# Reading the interface between a minibinder and TonB

The starting design is an 85-residue minibinder that lays two helices against a TonB protein from the Gram-negative bacterium Roseomonas. All structures and binding changes here are computed by a structure prediction model, not measured.

Target sequence: MRIQGANPGADWMAAFRAWLDRNGYYPQMAAMAGEDGTATVRFTVLKNGRVQDLRLVSRSGSKWLDMGAQAMLRDKTLPPFPEGTRADSTEITLTIDYILIRR

Starting design: DVERKLDHIMLDIKIIKDMVKEMLDEGDKDEKKREYLIKLKKIFEVQFYRRIKTSTTLSKKTKKKRIKEFKKMTKKLEKLLKKLN

The two are predicted to dock like this:
């Protein structure tokens, strides 16, 4: 997964990457159908970690992956901004590369 | 672990819910698509309850909490599916 755009600092970015590692998943129907691709979502994160204005900005080619990228974030509380952060919110563009790896 | 797998099944249900909401918003009346989504809901419900039933690492309290949360979610999805009818 790749995170691009403005952020409230390196400490928050590290916390969000850790959150993604814990909370990311590959939708079952996409995996079973052999579907992969790249989905891009955009959203606003508030100082308290709340997600607003979540939307898909680039389609992966799989409806399951596109909906999954949004479902992963919808109604979730992300890490709050570090103490002392002046920004009340920031806009994040998250690019998720869904890759099926054959073993 | 079991809780992570339960979370993934819940996300699969959220995807179905979002697809049903999109169908309602667009007036999509594709009966085969509706029946397919109902079948998937049942499959994921079976998966969820099997993982709860067979888990030896989840406490009784955690199992009750996860079942309550899952039922709330699937009940909402069932209501949306009825609106497509």
């Amino acid at each position: 997964m790749r995170i691009q755009g403005a952020n409230p600092g390196a400490d928050w970015m590290a916390a969000f990457r850790a959150w993604l590692d814990r909370n990311g998943y590959y939708p079952q129907m996409a995996a079973m159908a052999g579907e992969d691709g790249t989905a891009t979502v955009r959203f606003t994160v508030l100082k308290n970690g709340r997600v607003q204005d979540l939307r898909l900005v680039s389609r992966s080619g799989s409806k399951w992956l596109d909906m999954g990228a949004q479902a992963m974030l919808r109604d979730k509380t992300l890490p709050p901004f570090p103490e002392g952060t002046r920004a009340d919110s920031t806009e994040i563009t998250l690019t998720i590369d869904y890759i099926l790896i054959r073993r | 672990d079991v809780e992570r797998k339960l979370d993934h099944i819940m996300l699969d249900i959220k995807i179905i819910k979002d697809m049903v909401k999109e169908m309602l918003d667009e007036g999509d009346k594709d009966e085969k698509k509706r029946e397919y989504l109902i079948k998937l809901k049942k499959i994921f419900e079976v998966q969820f309850y099997r993982r709860i039933k067979t888990s030896t690492t989840l406490s009784k309290k955690t199992k009750k909490k996860r079942i309550k949360e899952f039922k709330k979610m699937t009940k909402k999805l069932e209501k949306l599916l009825k609106k497509l009818n």

Helix 1 supplies most of the interface. Its H8 and L11 rest against target Y25, while I15 and M19 cover a hydrophobic patch around target W64 and M67. R4 hydrogen-bonds to the backbone of target D21 and R22, and D12 to target Q28. D18 and E22 form salt bridges with target R74 and K63, respectively. From helix 2, L40, F44 and Q47 meet the region around target Q28 and M29.

Each new design is made from, and compared with, the best so far, called the working design. Residues belong to the binder unless marked as the target's.

## H8->F + D12->Y + M19->F

This design is a far poorer predicted binder. The model cannot place it reliably, so its new contacts are unknown. Tyrosine may be too bulky where D12 bonds to target Q28, but the phenylalanines could also contribute.

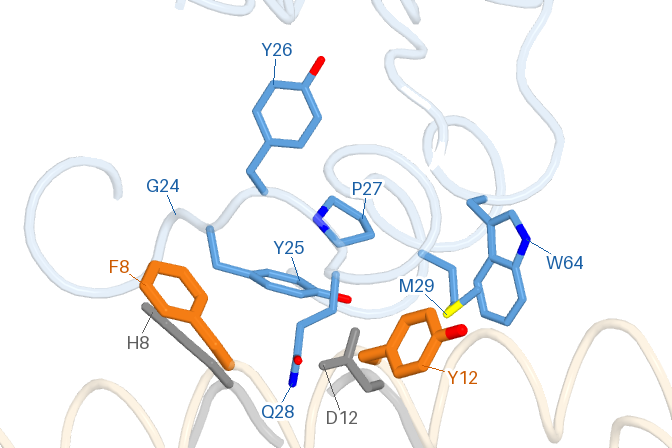
D12->Y and H8->F overlaid on the earlier pose near target Y25 and Q28, with old side chains gray, new ones orange and target residues blue. In every panel, a dashed line is a polar contact in that particular model; the text goes by what most predictions agree on, which may be fewer bonds.

## R4->Q + K14->M + D18->I

Predicted affinity decreases. M14 removes a positive charge near target K76 and touches target A71. However, Q4 loses the arginine's backbone hydrogen bonds, and I18 trades the salt bridge to target R74 for wider packing. The polar losses may outweigh the added nonpolar contact.

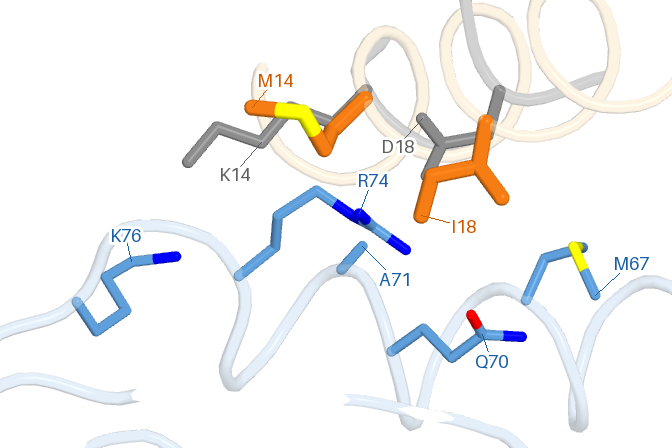
D18->I and K14->M beside target M67, A71, R74 and K76.

## R4->Q + M10->E + I15->M

The result is far inferior by the score. Q4 bonds to the backbone of target R22 but no longer D21, and position 10 has no stable contact either way. M15 gains target Y25 and M29 but leaves W64, so flexible methionine may fit this patch less well than branched isoleucine.

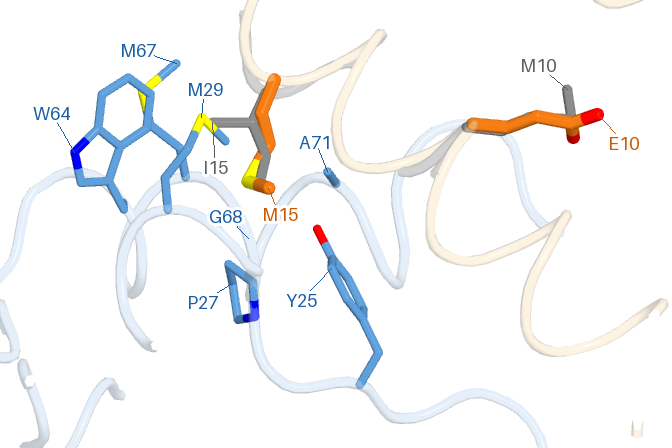
I15->M and M10->E, shown with target Y25, M29, W64 and M67.

## H8->F + D12->L + I15->F

These replacements are predicted to be very damaging, and no dependable binding pose emerges. Leucine cannot reproduce the side-chain hydrogen bonds of D12, and phenylalanine may crowd the site I15 fills between target P27, W64 and M67.

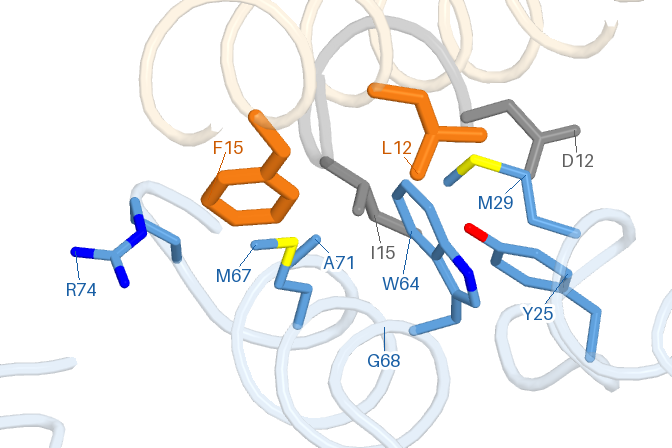
I15->F and D12->L with target Y25, M29, W64 and M67.

## I13->M + I15->N + D18->E

This combination gives a poorer predicted binder. N15 hydrogen-bonds to target Y25 but gives up target P27 and G68. E18 keeps its charge yet loses the salt bridge to target R74, a reminder that side-chain length also shapes ion pairing. Position 13 stays off the interface.

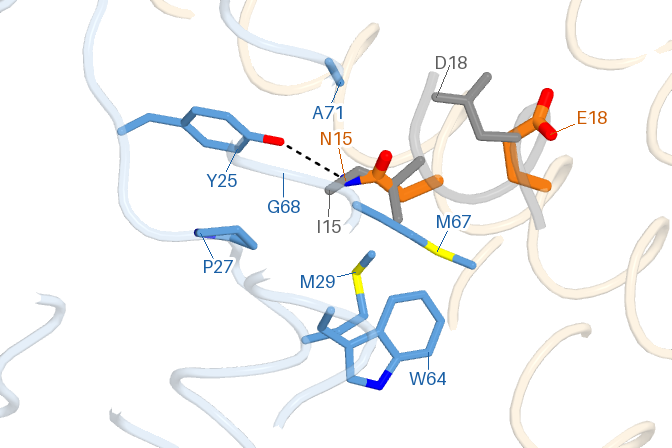
I15->N and D18->E near target Y25, P27, W64 and M67.

## Y36->F + F44->V + Q47->T

Predicted affinity decreases sharply. Position 36 only grazes the target before and after. The shorter V44 and T47 lose their contacts around target Q28, and D12 also loses a hydrogen bond to that glutamine. Helix 2 seems to need longer side chains to reach this loop.

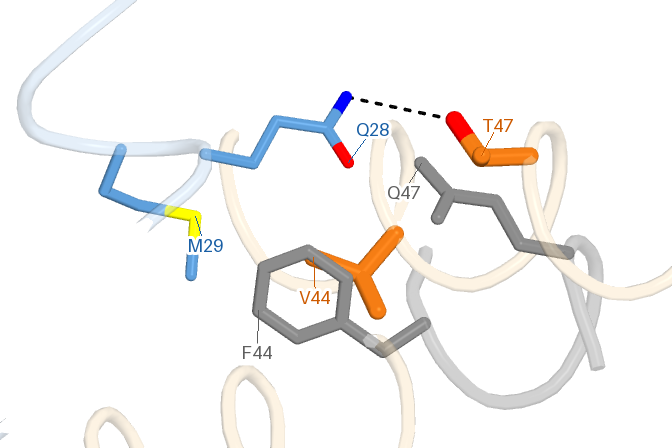
F44->V and Q47->T beside target Q28 and M29.

## R4->P + E22->A + F44->W

By the score, this design is greatly inferior, and its placement is uncertain. Proline removes the hydrogen-bonding arginine and can distort a helix, alanine cannot pair with target K63, and tryptophan needs extra room. Any of these could be responsible.

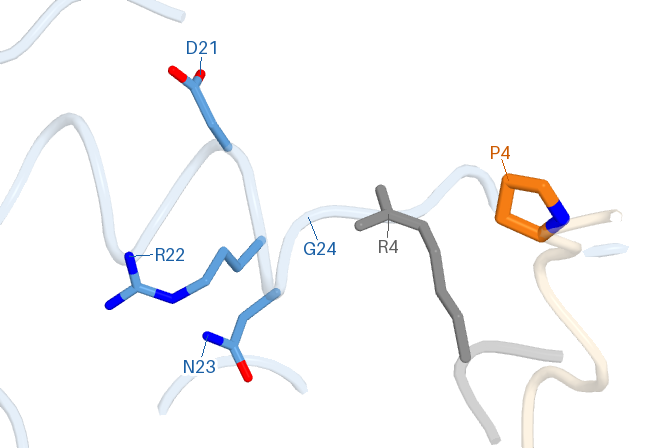
R4->P superimposed on the earlier pose beside target D21 through G24.

## R4->Q + D12->F + Q47->E

A much poorer predicted binder results, with no trustworthy pose. Both hydrogen-bond partners of target Q28 change together: F12 has no polar side-chain group, and charged E47 lacks glutamine's hydrogen-bond donor. These changes plausibly add to the cost of losing R4.

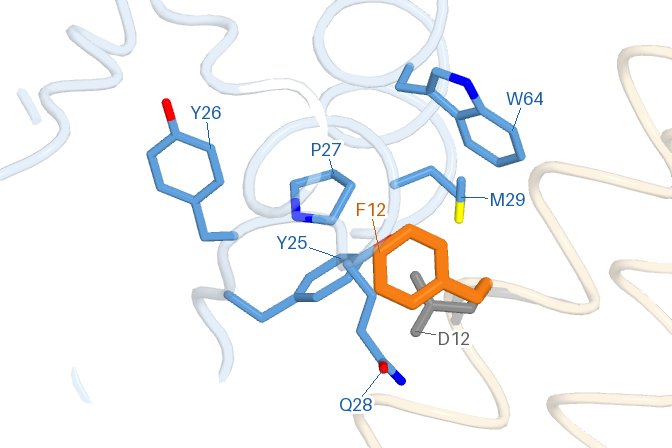
D12->F laid onto the earlier pose near target Y25, Q28 and M29.

## H8->L + D12->S + M19->L

The set is predicted to be strongly damaging. The model settles on no clear arrangement, so contacts cannot explain why. Serine is polar, but may be too short to stand in for aspartate at target Q28.

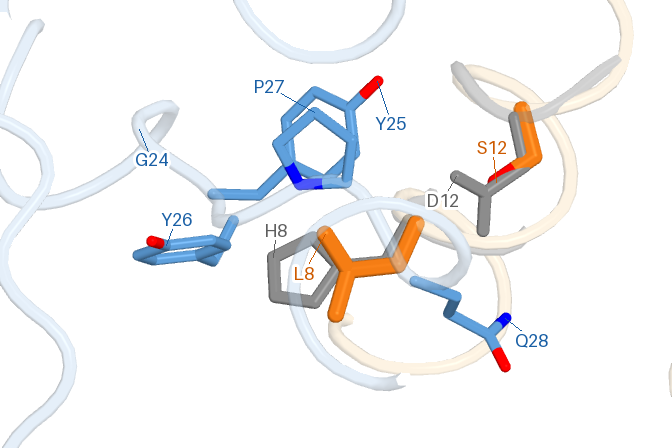
D12->S and H8->L overlaid on the earlier pose along target G24 through Q28.

## K14->M + M19->Y + Y36->M

Predicted affinity increases, and this becomes the working design. M14 lies against target R74 and removes the likely repulsion between K14 and target K76. Y19 keeps the contacts with target K63, W64 and M67, now with an aromatic ring, while M36 turns a glancing contact with target W64 into packing. No single replacement can take the credit.

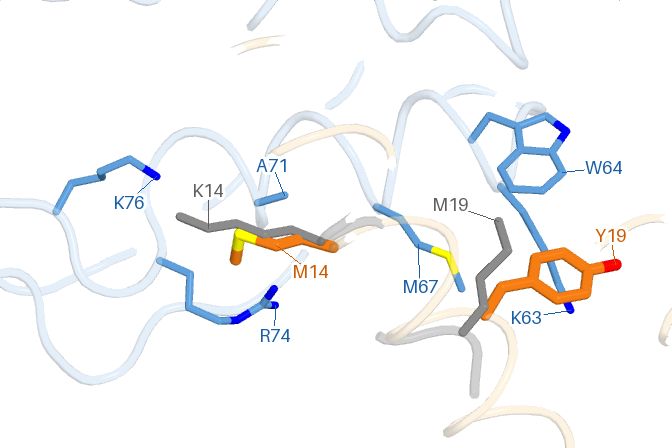
M19->Y and K14->M with target K63, W64, M67, R74 and K76.

## I16->S + K17->V + L40->R

This design is superior by the score, and all three replacements carry forward. R40 keeps target M29 and exchanges target W64 for M32, probably because arginine's long hydrocarbon stem can lie against methionines. Positions 16 and 17 make little or no contact. Elsewhere, E26 gains a salt bridge to target K63, while D12 loses one hydrogen bond to target Q28.

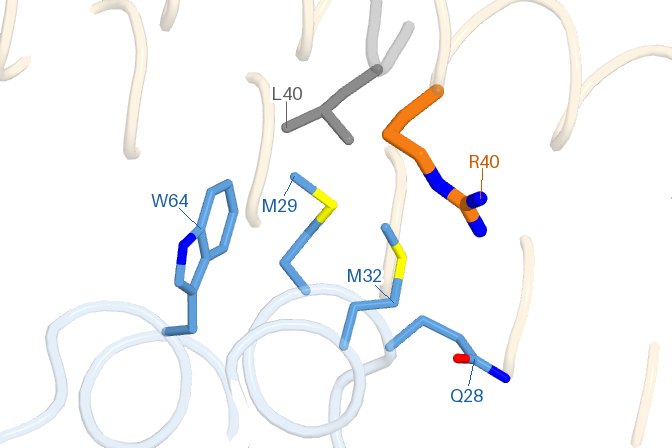
L40->R among target Q28, M29, M32 and W64.

## D12->A + I15->E

The pair makes a far poorer predicted binder, which the model cannot dock with confidence. Alanine removes the carboxylate facing target Q28, and glutamate would put a charge against target P27, W64 and M67. Burying an unpaired charge is usually costly.

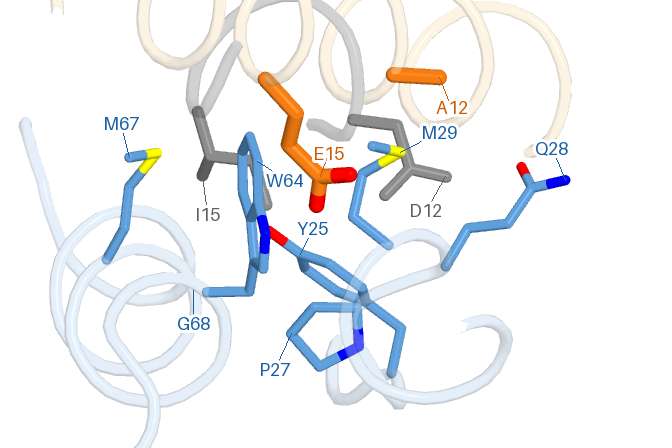
I15->E and D12->A with target P27, Q28, W64 and M67.

## H8->N + I15->N + Y19->M

Together these are predicted to be damaging. N8 stays on target Y25 but lacks the hydrogen bond that H8 makes to target G24 in the working design. M19 keeps the tyrosine's partners. N15 bonds to the backbone of target W64 and G68 but again loses target P27, suggesting that polar contacts substitute poorly for isoleucine's packing.

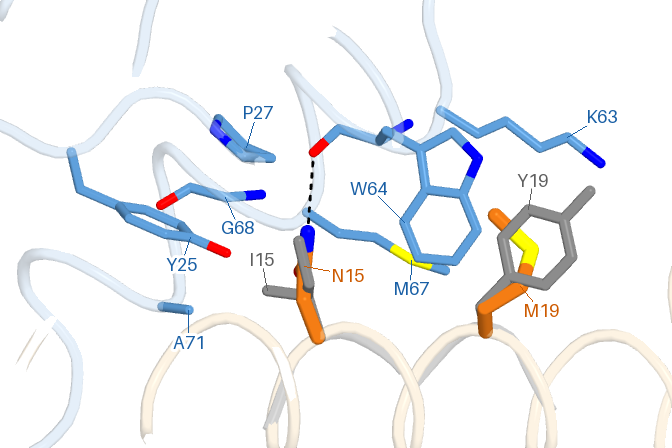
I15->N and Y19->M near target P27, K63, W64 and G68.

## Y19->L + R40->E + F44->N

There is a large decrease in predicted affinity. L19 loses target K63 and M67, E40 loses target M32, and N44 only brushes target Q28. The E26 salt bridge also disappears. The smaller side chains appear to leave too little contact on both helices.

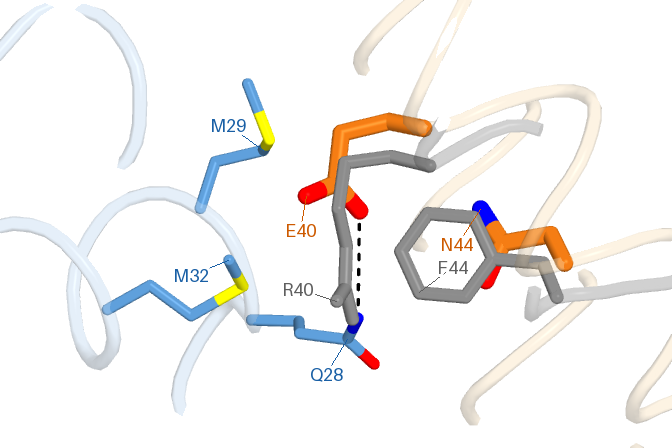
R40->E and F44->N beside target Q28, M29 and M32.

## H8->N + I9->L

This pair is predicted to be advantageous and joins the working design. N8 keeps target Y25 without the bond to target G24, and L9 makes only faint contact with target Q28. The benefit may be indirect: D12 regains its lost bond to target Q28, I15 reaches target Y25, and F44 returns to target M29. N8 also appears in an earlier, poorer design, so its companions matter.

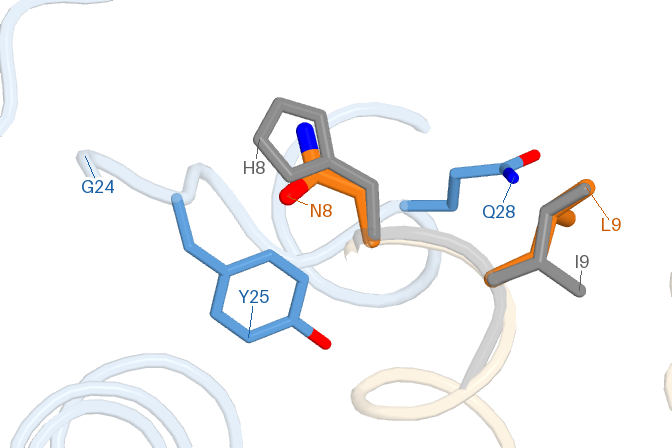
H8->N and I9->L near target G24, Y25 and Q28.

## R4->A + Q47->Y

The score rates this design far inferior. A4 loses the bonds to the backbone of target D21, R22 and G24. Y47 does not hold target Q28, and D12 drops a bond to that residue too. Polar anchoring appears to suffer at two separate sites.

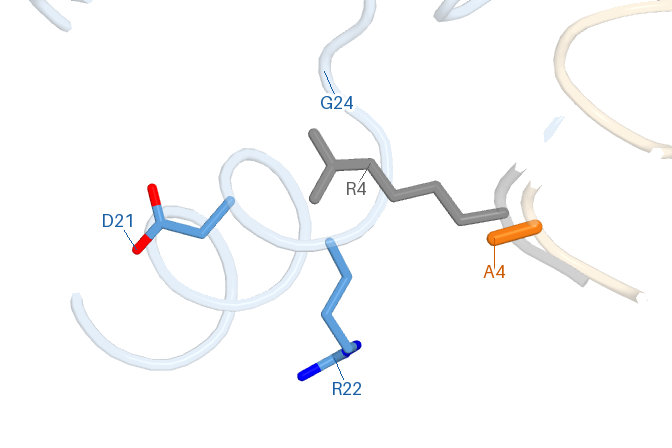
R4->A beside target D21, R22 and G24.

## D12->N + E22->M

Predicted affinity decreases steeply, and the pose is unresolved. Asparagine is close to aspartate in size, but it is neutral and swaps an acceptor for a donor, which may upset the bonds to target Y25 and Q28. Methionine also cannot form the salt bridge with target K63.

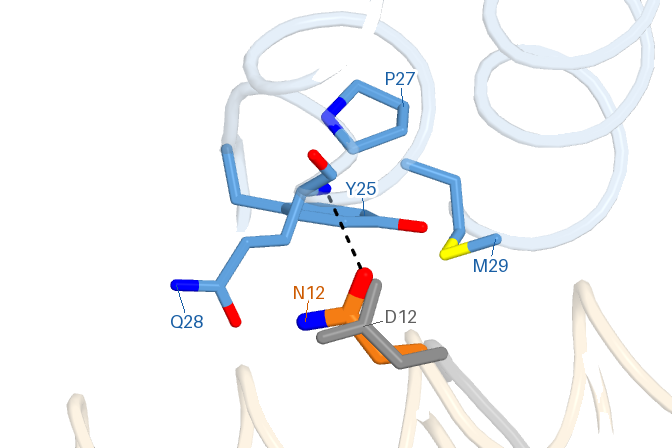
D12->N with target Y25, P27, Q28 and M29.

## The final design

The best design carries H8->N + I9->L + K14->M + I16->S + K17->V + M19->Y + Y36->M + L40->R. It is a far better predicted binder than the start, with a confidently modelled interface.

Final sequence: DVERKLDNLMLDIMISVDYVKEMLDEGDKDEKKREMLIKRKKIFEVQFYRRIKTSTTLSKKTKKKRIKEFKKMTKKLEKLLKKLN

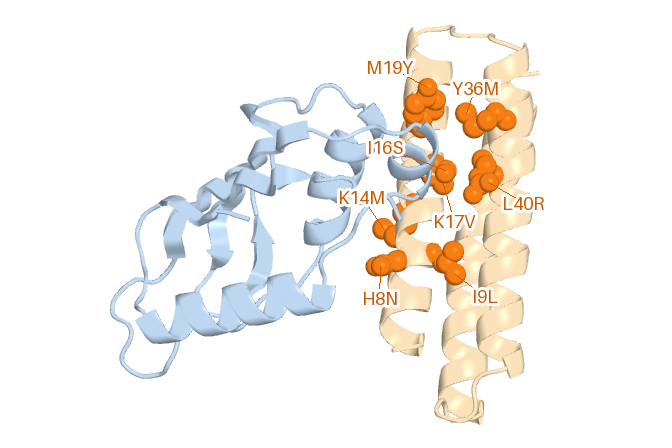
The final complex, with the target pale blue, the binder pale orange and side chains that differ from the start as orange spheres.

## What this target wants from a binder

The predictions favor a nonpolar center: L11 and I15 against target Y25, with I15 and a large residue such as Y19 covering target W64 and M67. On helix 2, they favor long or aromatic side chains, as in M36, R40 and F44, around target M29.

Around that center, they favor R4 donating hydrogen bonds to the target backbone, D12 and Q47 holding target Q28, and acidic D18 and E22 pairing with target R74 and K63. A neutral residue at position 14 may suit the nearby positive charges.

The predictions argue against polar or bulkier residues at position 15 and smaller ones at 44. Above all, they favor keeping D12, since every design that replaces it lacks a reliable pose. Because the replacements always come in groups, each of these preferences remains an inference.